# Nanobody designs against Rpo4

The target is DNA-directed RNA polymerase subunit Rpo4 from Thermofilum sp.

Target sequence: MAHASVSAGCPAVTYISRGLNTLPGSGGSPMKVLNERLVPLPVVARILEEESRKRELSSIEAITLEYAKKFSKFAADDAEELLNELESAGLPTEVAVQIVNVAPETEAELRTILAPLSRTFTADDIKRILSLVIKYKRKEVE

Starting nanobody, numbered sequentially like the target: QVQLVESGGGLVQAGGSLRLSCAASGSDVSLYLTGWYRQAPGKQRELVAAINLFDEINYADSVKGRFTLSRDNAKNTVYLQMNSLKPEDTAVYYCNVKESRDYWGQGTQVTVSS

All structures and binding outcomes here came from computed models of the interface, not from measurement.

## Contacts across the binding loops

The first variant, Asn52Ile with Glu56Gln in the binder's CDR2, was predicted to bind more weakly than the starting design. Asn52 had rested against target Ala89, and Glu56 had formed a salt bridge with target Arg119. The variant could not be placed reliably. Neutral glutamine cannot keep that ion pair, which may explain part of the loss.

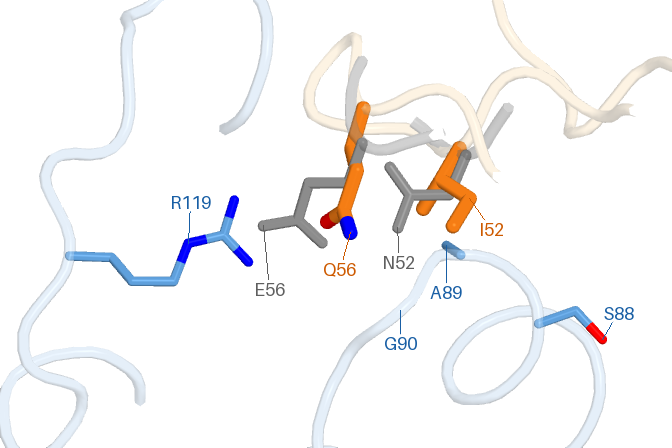
Asn52Ile and Glu56Gln near target Ala89 and Arg119, with old side chains gray, new ones orange and target residues blue. Only one of the repeated predictions is pictured each time, with dashes for its possible hydrogen bonds; the discussion ignores those that don't recur across predictions.

Leu33Ser in CDR1 and Lys98Leu in CDR3 together lowered predicted affinity. Leu33 had lain against target Ser88, which Lys98 only grazed. No dependable complex emerged, so it was unclear whether shrinking the leucine or removing the charge mattered more.

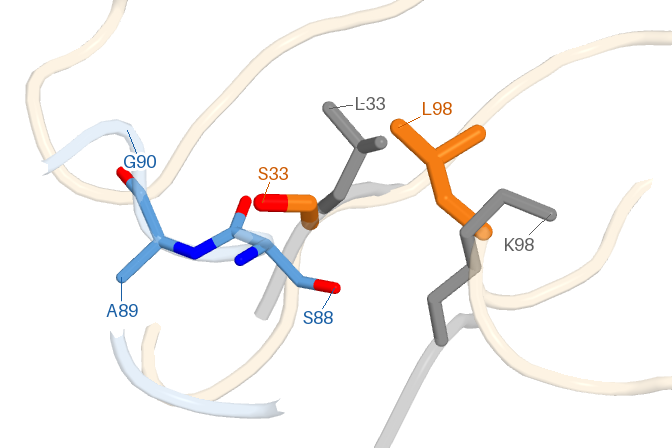
Leu33Ser and Lys98Leu laid onto the earlier pose, near target Ser88 and Ala89.

Predicted binding was also weaker with Leu31Met and Tyr32Asn in CDR1. Leu31 had contacted target Arg128 and Leu132, while Tyr32 had covered target Glu85 and Leu132 and hydrogen-bonded to Lys135. The new pose was uncertain, but asparagine probably lacked the reach and surface of the aromatic ring.

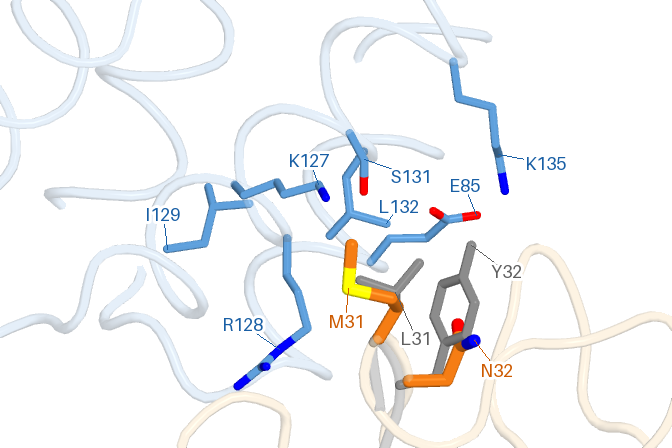
Leu31Met and Tyr32Asn laid onto the earlier pose, near target Glu85, Arg128, Leu132 and Lys135.

A variant carrying Leu31Lys and Leu53Ile was predicted to bind more weakly. In CDR2, Leu53 had nestled against target Ala89, Arg128 and Ile129, its backbone hydrogen-bonding to the first two. The variant found no convincing placement. Lysine may have been repelled by target Arg128, or isoleucine's branching may have crowded those backbone bonds. The starting design remained the incumbent.

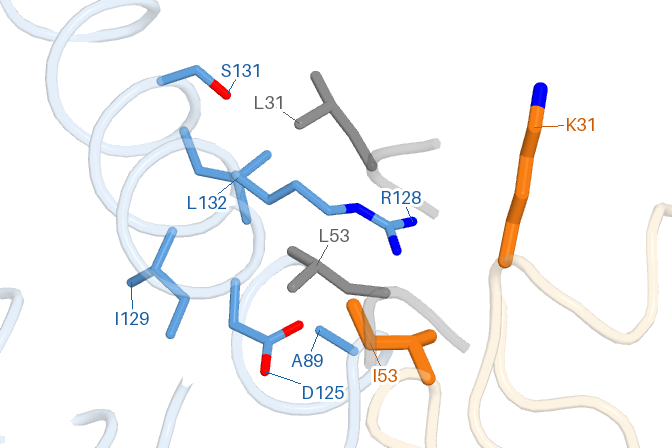
Leu31Lys and Leu53Ile near target Ala89, Arg128, Ile129 and Leu132.

## CDR3 and the Ser88 helix

With Lys98Arg and Glu99Arg, predicted affinity was much higher, and this variant became the incumbent. Arg98 pressed against target Ser88 and made a backbone hydrogen bond with it. Glu99 had sat near the like-charged target Glu85, and relieving that repulsion plausibly helped, although Arg99 now lay near the positive target Lys135.

Elsewhere, binder Leu33 gained a backbone hydrogen bond to target Ser88, binder Ser100 moved its backbone bond from target Glu85 to Asn84, and binder Leu53 lost contact with target Ile129. Neither substitution could be credited alone.

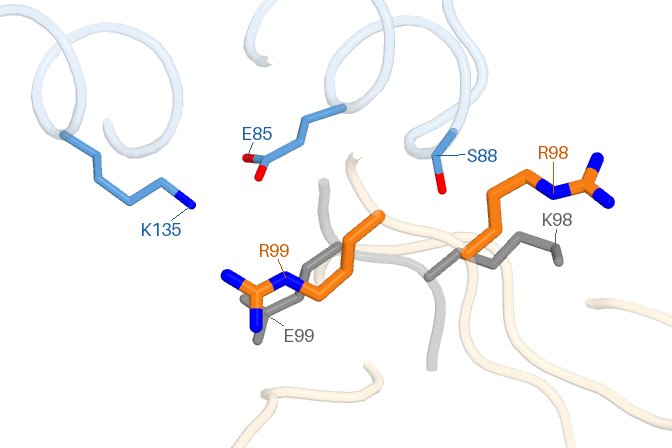
Lys98Arg and Glu99Arg near target Glu85, Ser88 and Lys135.

## CDR2 and the Gly90 loop

Leu53Met with Phe54Tyr was predicted to bind far more weakly than the new incumbent. Leu53 had touched target Ala89, Asp125 and Arg128. Phe54 had occupied a pocket formed by target loop residues Gly90, Leu91, Arg119 and Phe121 and helical Asp125 and Ile129. No trustworthy pose resulted, perhaps because this partly nonpolar pocket could not accommodate tyrosine's hydroxyl.

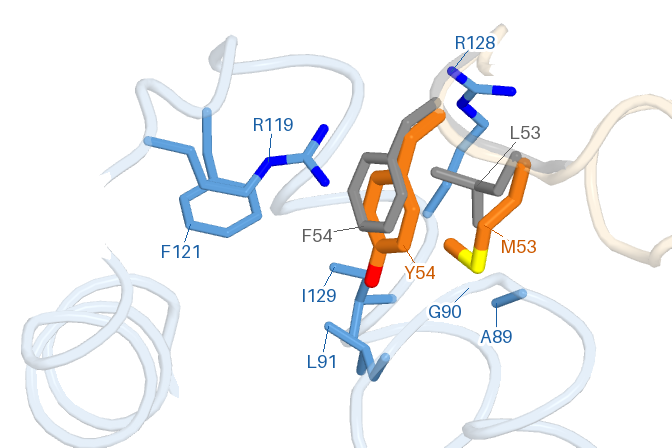
Leu53Met and Phe54Tyr laid onto the earlier pose, near target Ala89, Leu91, Phe121 and Ile129.

Pairing Leu53Met with Arg98Lys gave tighter predicted binding, and both were carried forward. Met53 kept the backbone bonds to target Ala89 and Arg128 and traded contact with Asp125 for Ile129, a nonpolar partner suited to its flexible chain. Binder Phe54 also reached target Ala89. Lys98 kept the backbone bond to target Ser88 but lost the close packing. Methionine was evidently tolerated, which cast suspicion on Tyr54 in the preceding variant.

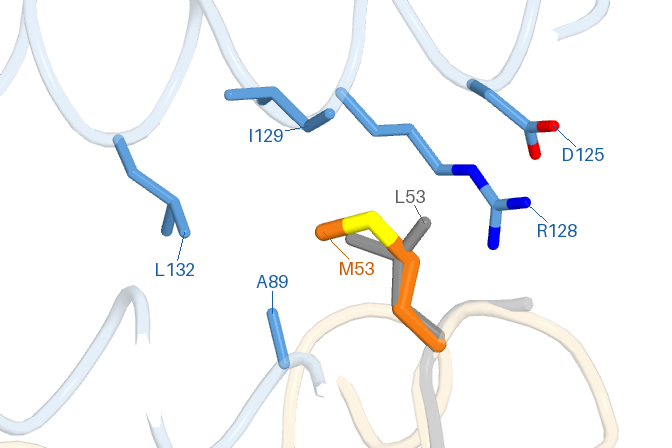
Leu53Met near target Ala89, Asp125, Arg128 and Ile129.

Predicted affinity fell steeply with Phe54Tyr and Arg99Glu. In the incumbent, Phe54 filled its pocket and Arg99 formed a salt bridge with target Glu85. The variant's placement was unreliable. Besides adding the hydroxyl, it put an acid back at a position beside Glu85, so both substitutions may have hurt.

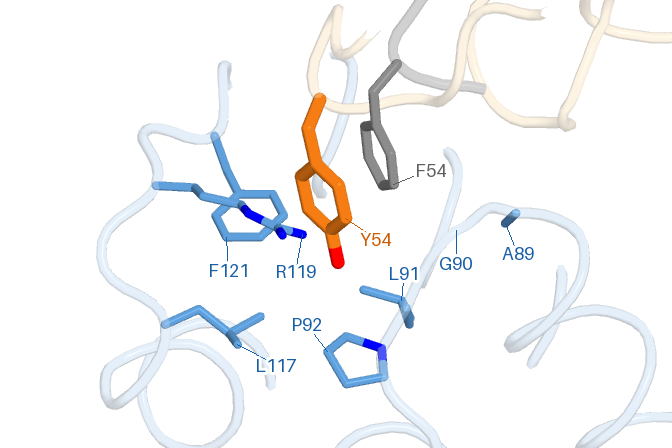
Phe54Tyr near target Gly90, Leu91, Arg119 and Phe121.

Ser30Asp in CDR1, combined with Phe54Tyr, was likewise predicted to bind much more weakly. Ser30 had made a backbone hydrogen bond to target Arg128. Neither that bond nor the pocket contacts could be assessed without a credible complex, but Tyr54 was again the common factor.

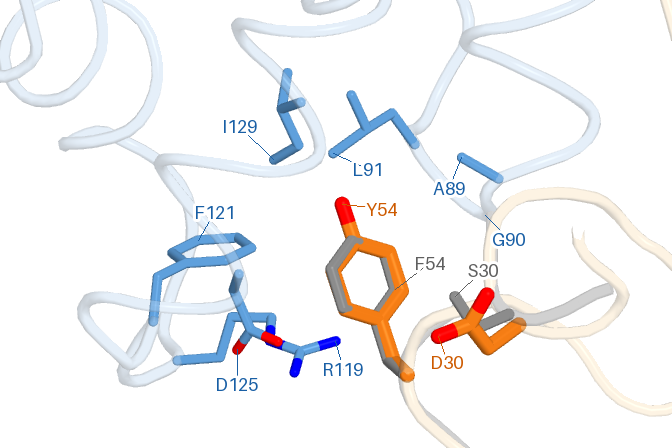
Ser30Asp and Phe54Tyr laid onto the earlier pose, with target Leu91, Arg119, Phe121 and Ile129.

## CDR1, the Arg128 helix and neighboring contacts

The variant with Ser30Thr and Tyr32Arg had lower predicted affinity. Tyr32 had hydrogen-bonded to target Glu85 and Lys135 and lain across Glu85 and Leu132. The nanobody adopted a different pose, in which Arg32 formed a salt bridge with target Asp125 and Thr30 had no consistent partner. The new ion pair apparently did not make up for the original arrangement.

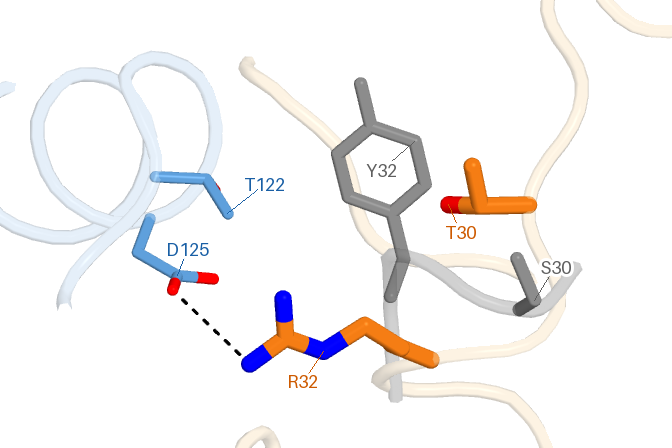
Ser30Thr and Tyr32Arg with the old binder laid onto the new pose, near target Thr122 and Asp125.

Asp28Pro with Phe54Tyr sharply weakened predicted binding. Asp28 in CDR1 had made no lasting contact with the target, whereas Phe54 had been surrounded by it. The variant yielded no reliable pose. Proline could have distorted CDR1, but the same large loss with varied accompanying substitutions pointed to tyrosine.

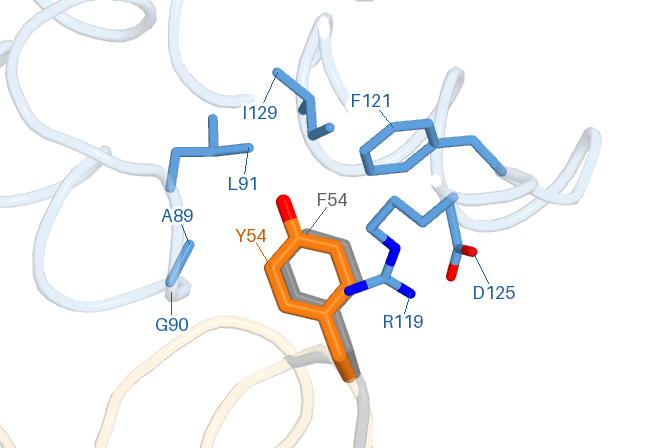
Phe54Tyr laid onto the earlier pose, near target Gly90, Leu91, Phe121 and Ile129.

Ser30Asp and Lys98Arg produced a variant predicted to bind more weakly. Asp30 kept the backbone bond to target Arg128 and added a salt bridge with it, while Arg98 regained close contact with target Ser88. These contacts looked favorable and did not explain the result.

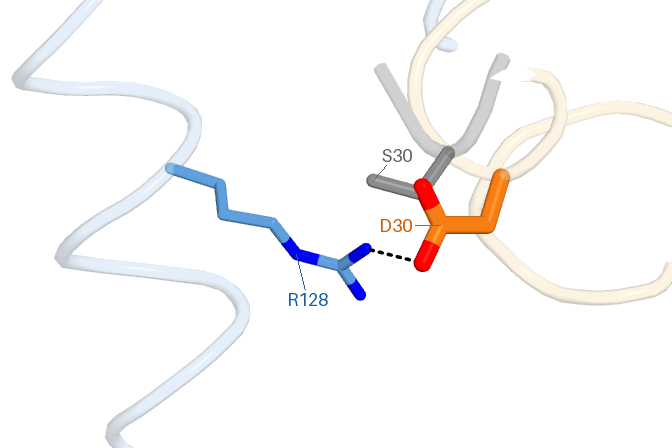
Ser30Asp beside target Arg128.

For Ser30Gln with Phe54Leu, predicted affinity was far lower. Gln30 leaned on target Arg128 without the backbone bond. Leu54 still touched target Gly90, Phe121 and Asp125 but no longer reached Ala89, Leu91, Arg119 or Ile129, suggesting that it underfilled the pocket. Binder Tyr32 also lost its hydrogen bond to target Glu85, binder Leu33 its backbone pairing with target Ser88, and binder Asn52 its contact with target Gly90.

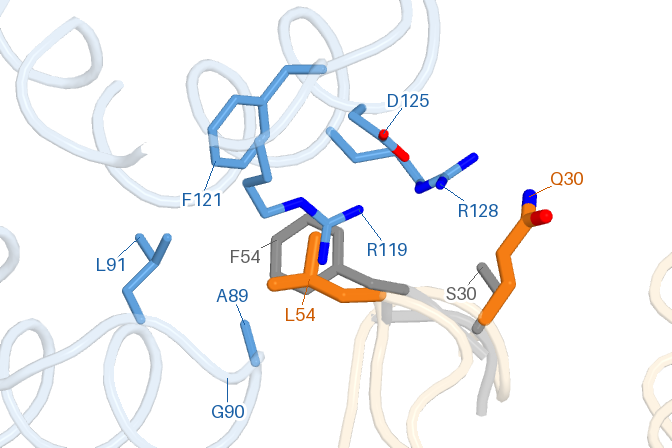
Ser30Gln and Phe54Leu near target Gly90, Leu91, Phe121 and Arg128.

Leu31Pro with Glu56Ser was predicted to bind far more weakly. Leu31 had rested on target Arg128, and Glu56 had paired with target Arg119. The model could not settle on a complex. Proline may have bent CDR1 out of shape, and serine could not sustain the salt bridge. The incumbent still carried Met53, Lys98 and Arg99.

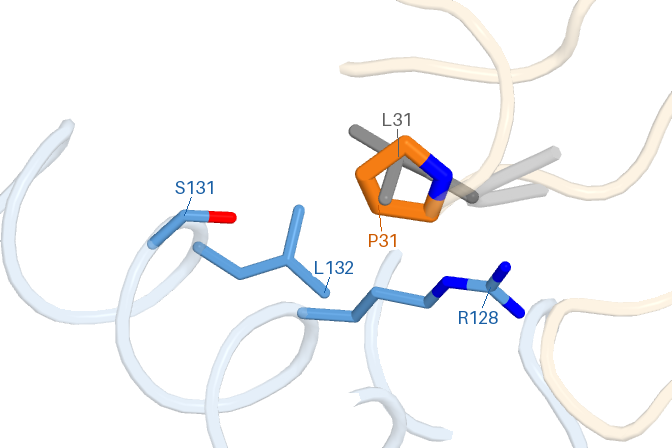
Leu31Pro near target Arg128, Ser131 and Leu132.

## CDR3 between Glu85 and Lys135

Lys98Arg with Arg99Met was predicted to bind more tightly and replaced the incumbent. Arg98 added packing against target Ser88 to the existing backbone bond. Arg99 had formed a salt bridge with target Glu85 but sat near the like-charged Lys135; Met99 only brushed target Asn84, Glu85, Ser88 and Lys135. Between opposite charges, a neutral side chain may avoid the repulsion that either glutamate or arginine meets, though the substitutions were not tested separately.

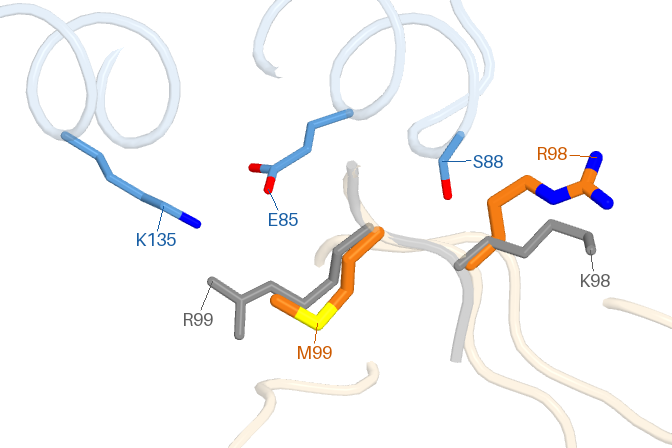
Lys98Arg and Arg99Met near target Glu85, Ser88 and Lys135.

## What the target wants

That variant was the best overall. It differed from the start by Leu53Met, Lys98Arg and Glu99Met, had a confidently modelled interface, and was predicted to bind far more tightly.

Final sequence: QVQLVESGGGLVQAGGSLRLSCAASGSDVSLYLTGWYRQAPGKQRELVAAINMFDEINYADSVKGRFTLSRDNAKNTVYLQMNSLKPEDTAVYYCNVRMSRDYWGQGTQVTVSS

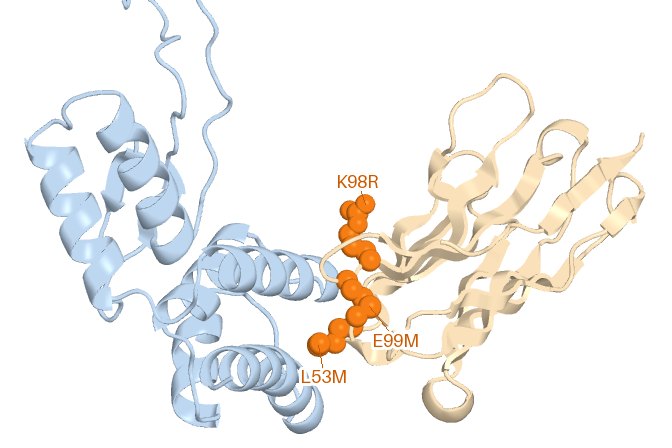
The final complex, with the target pale blue, the binder pale orange and side chains that differ from the start as orange spheres.

The predictions favored phenylalanine at binder position 54, filling the pocket around target Leu91, Phe121 and Ile129; every variant with tyrosine or leucine there fared much worse. Beside it, they favored a flexible hydrophobic residue such as Met53, with backbone bonds to target Ala89 and Arg128, along with small, polar Asn52 and an acidic Glu56 facing target Arg119.

In CDR1, they favored keeping Ser30 and Leu31 against target Arg128, aromatic Tyr32 across target Glu85 and Leu132, and Leu33 on target Ser88. In CDR3, they favored a long basic residue at 98 against target Ser88, with no isolated advantage for arginine over lysine, and neutral methionine at 99.

The models argued against an acid near target Glu85, against proline in CDR1, and against assuming that an added salt bridge raises predicted affinity. Because all substitutions came in pairs, these single-position preferences remained inferences.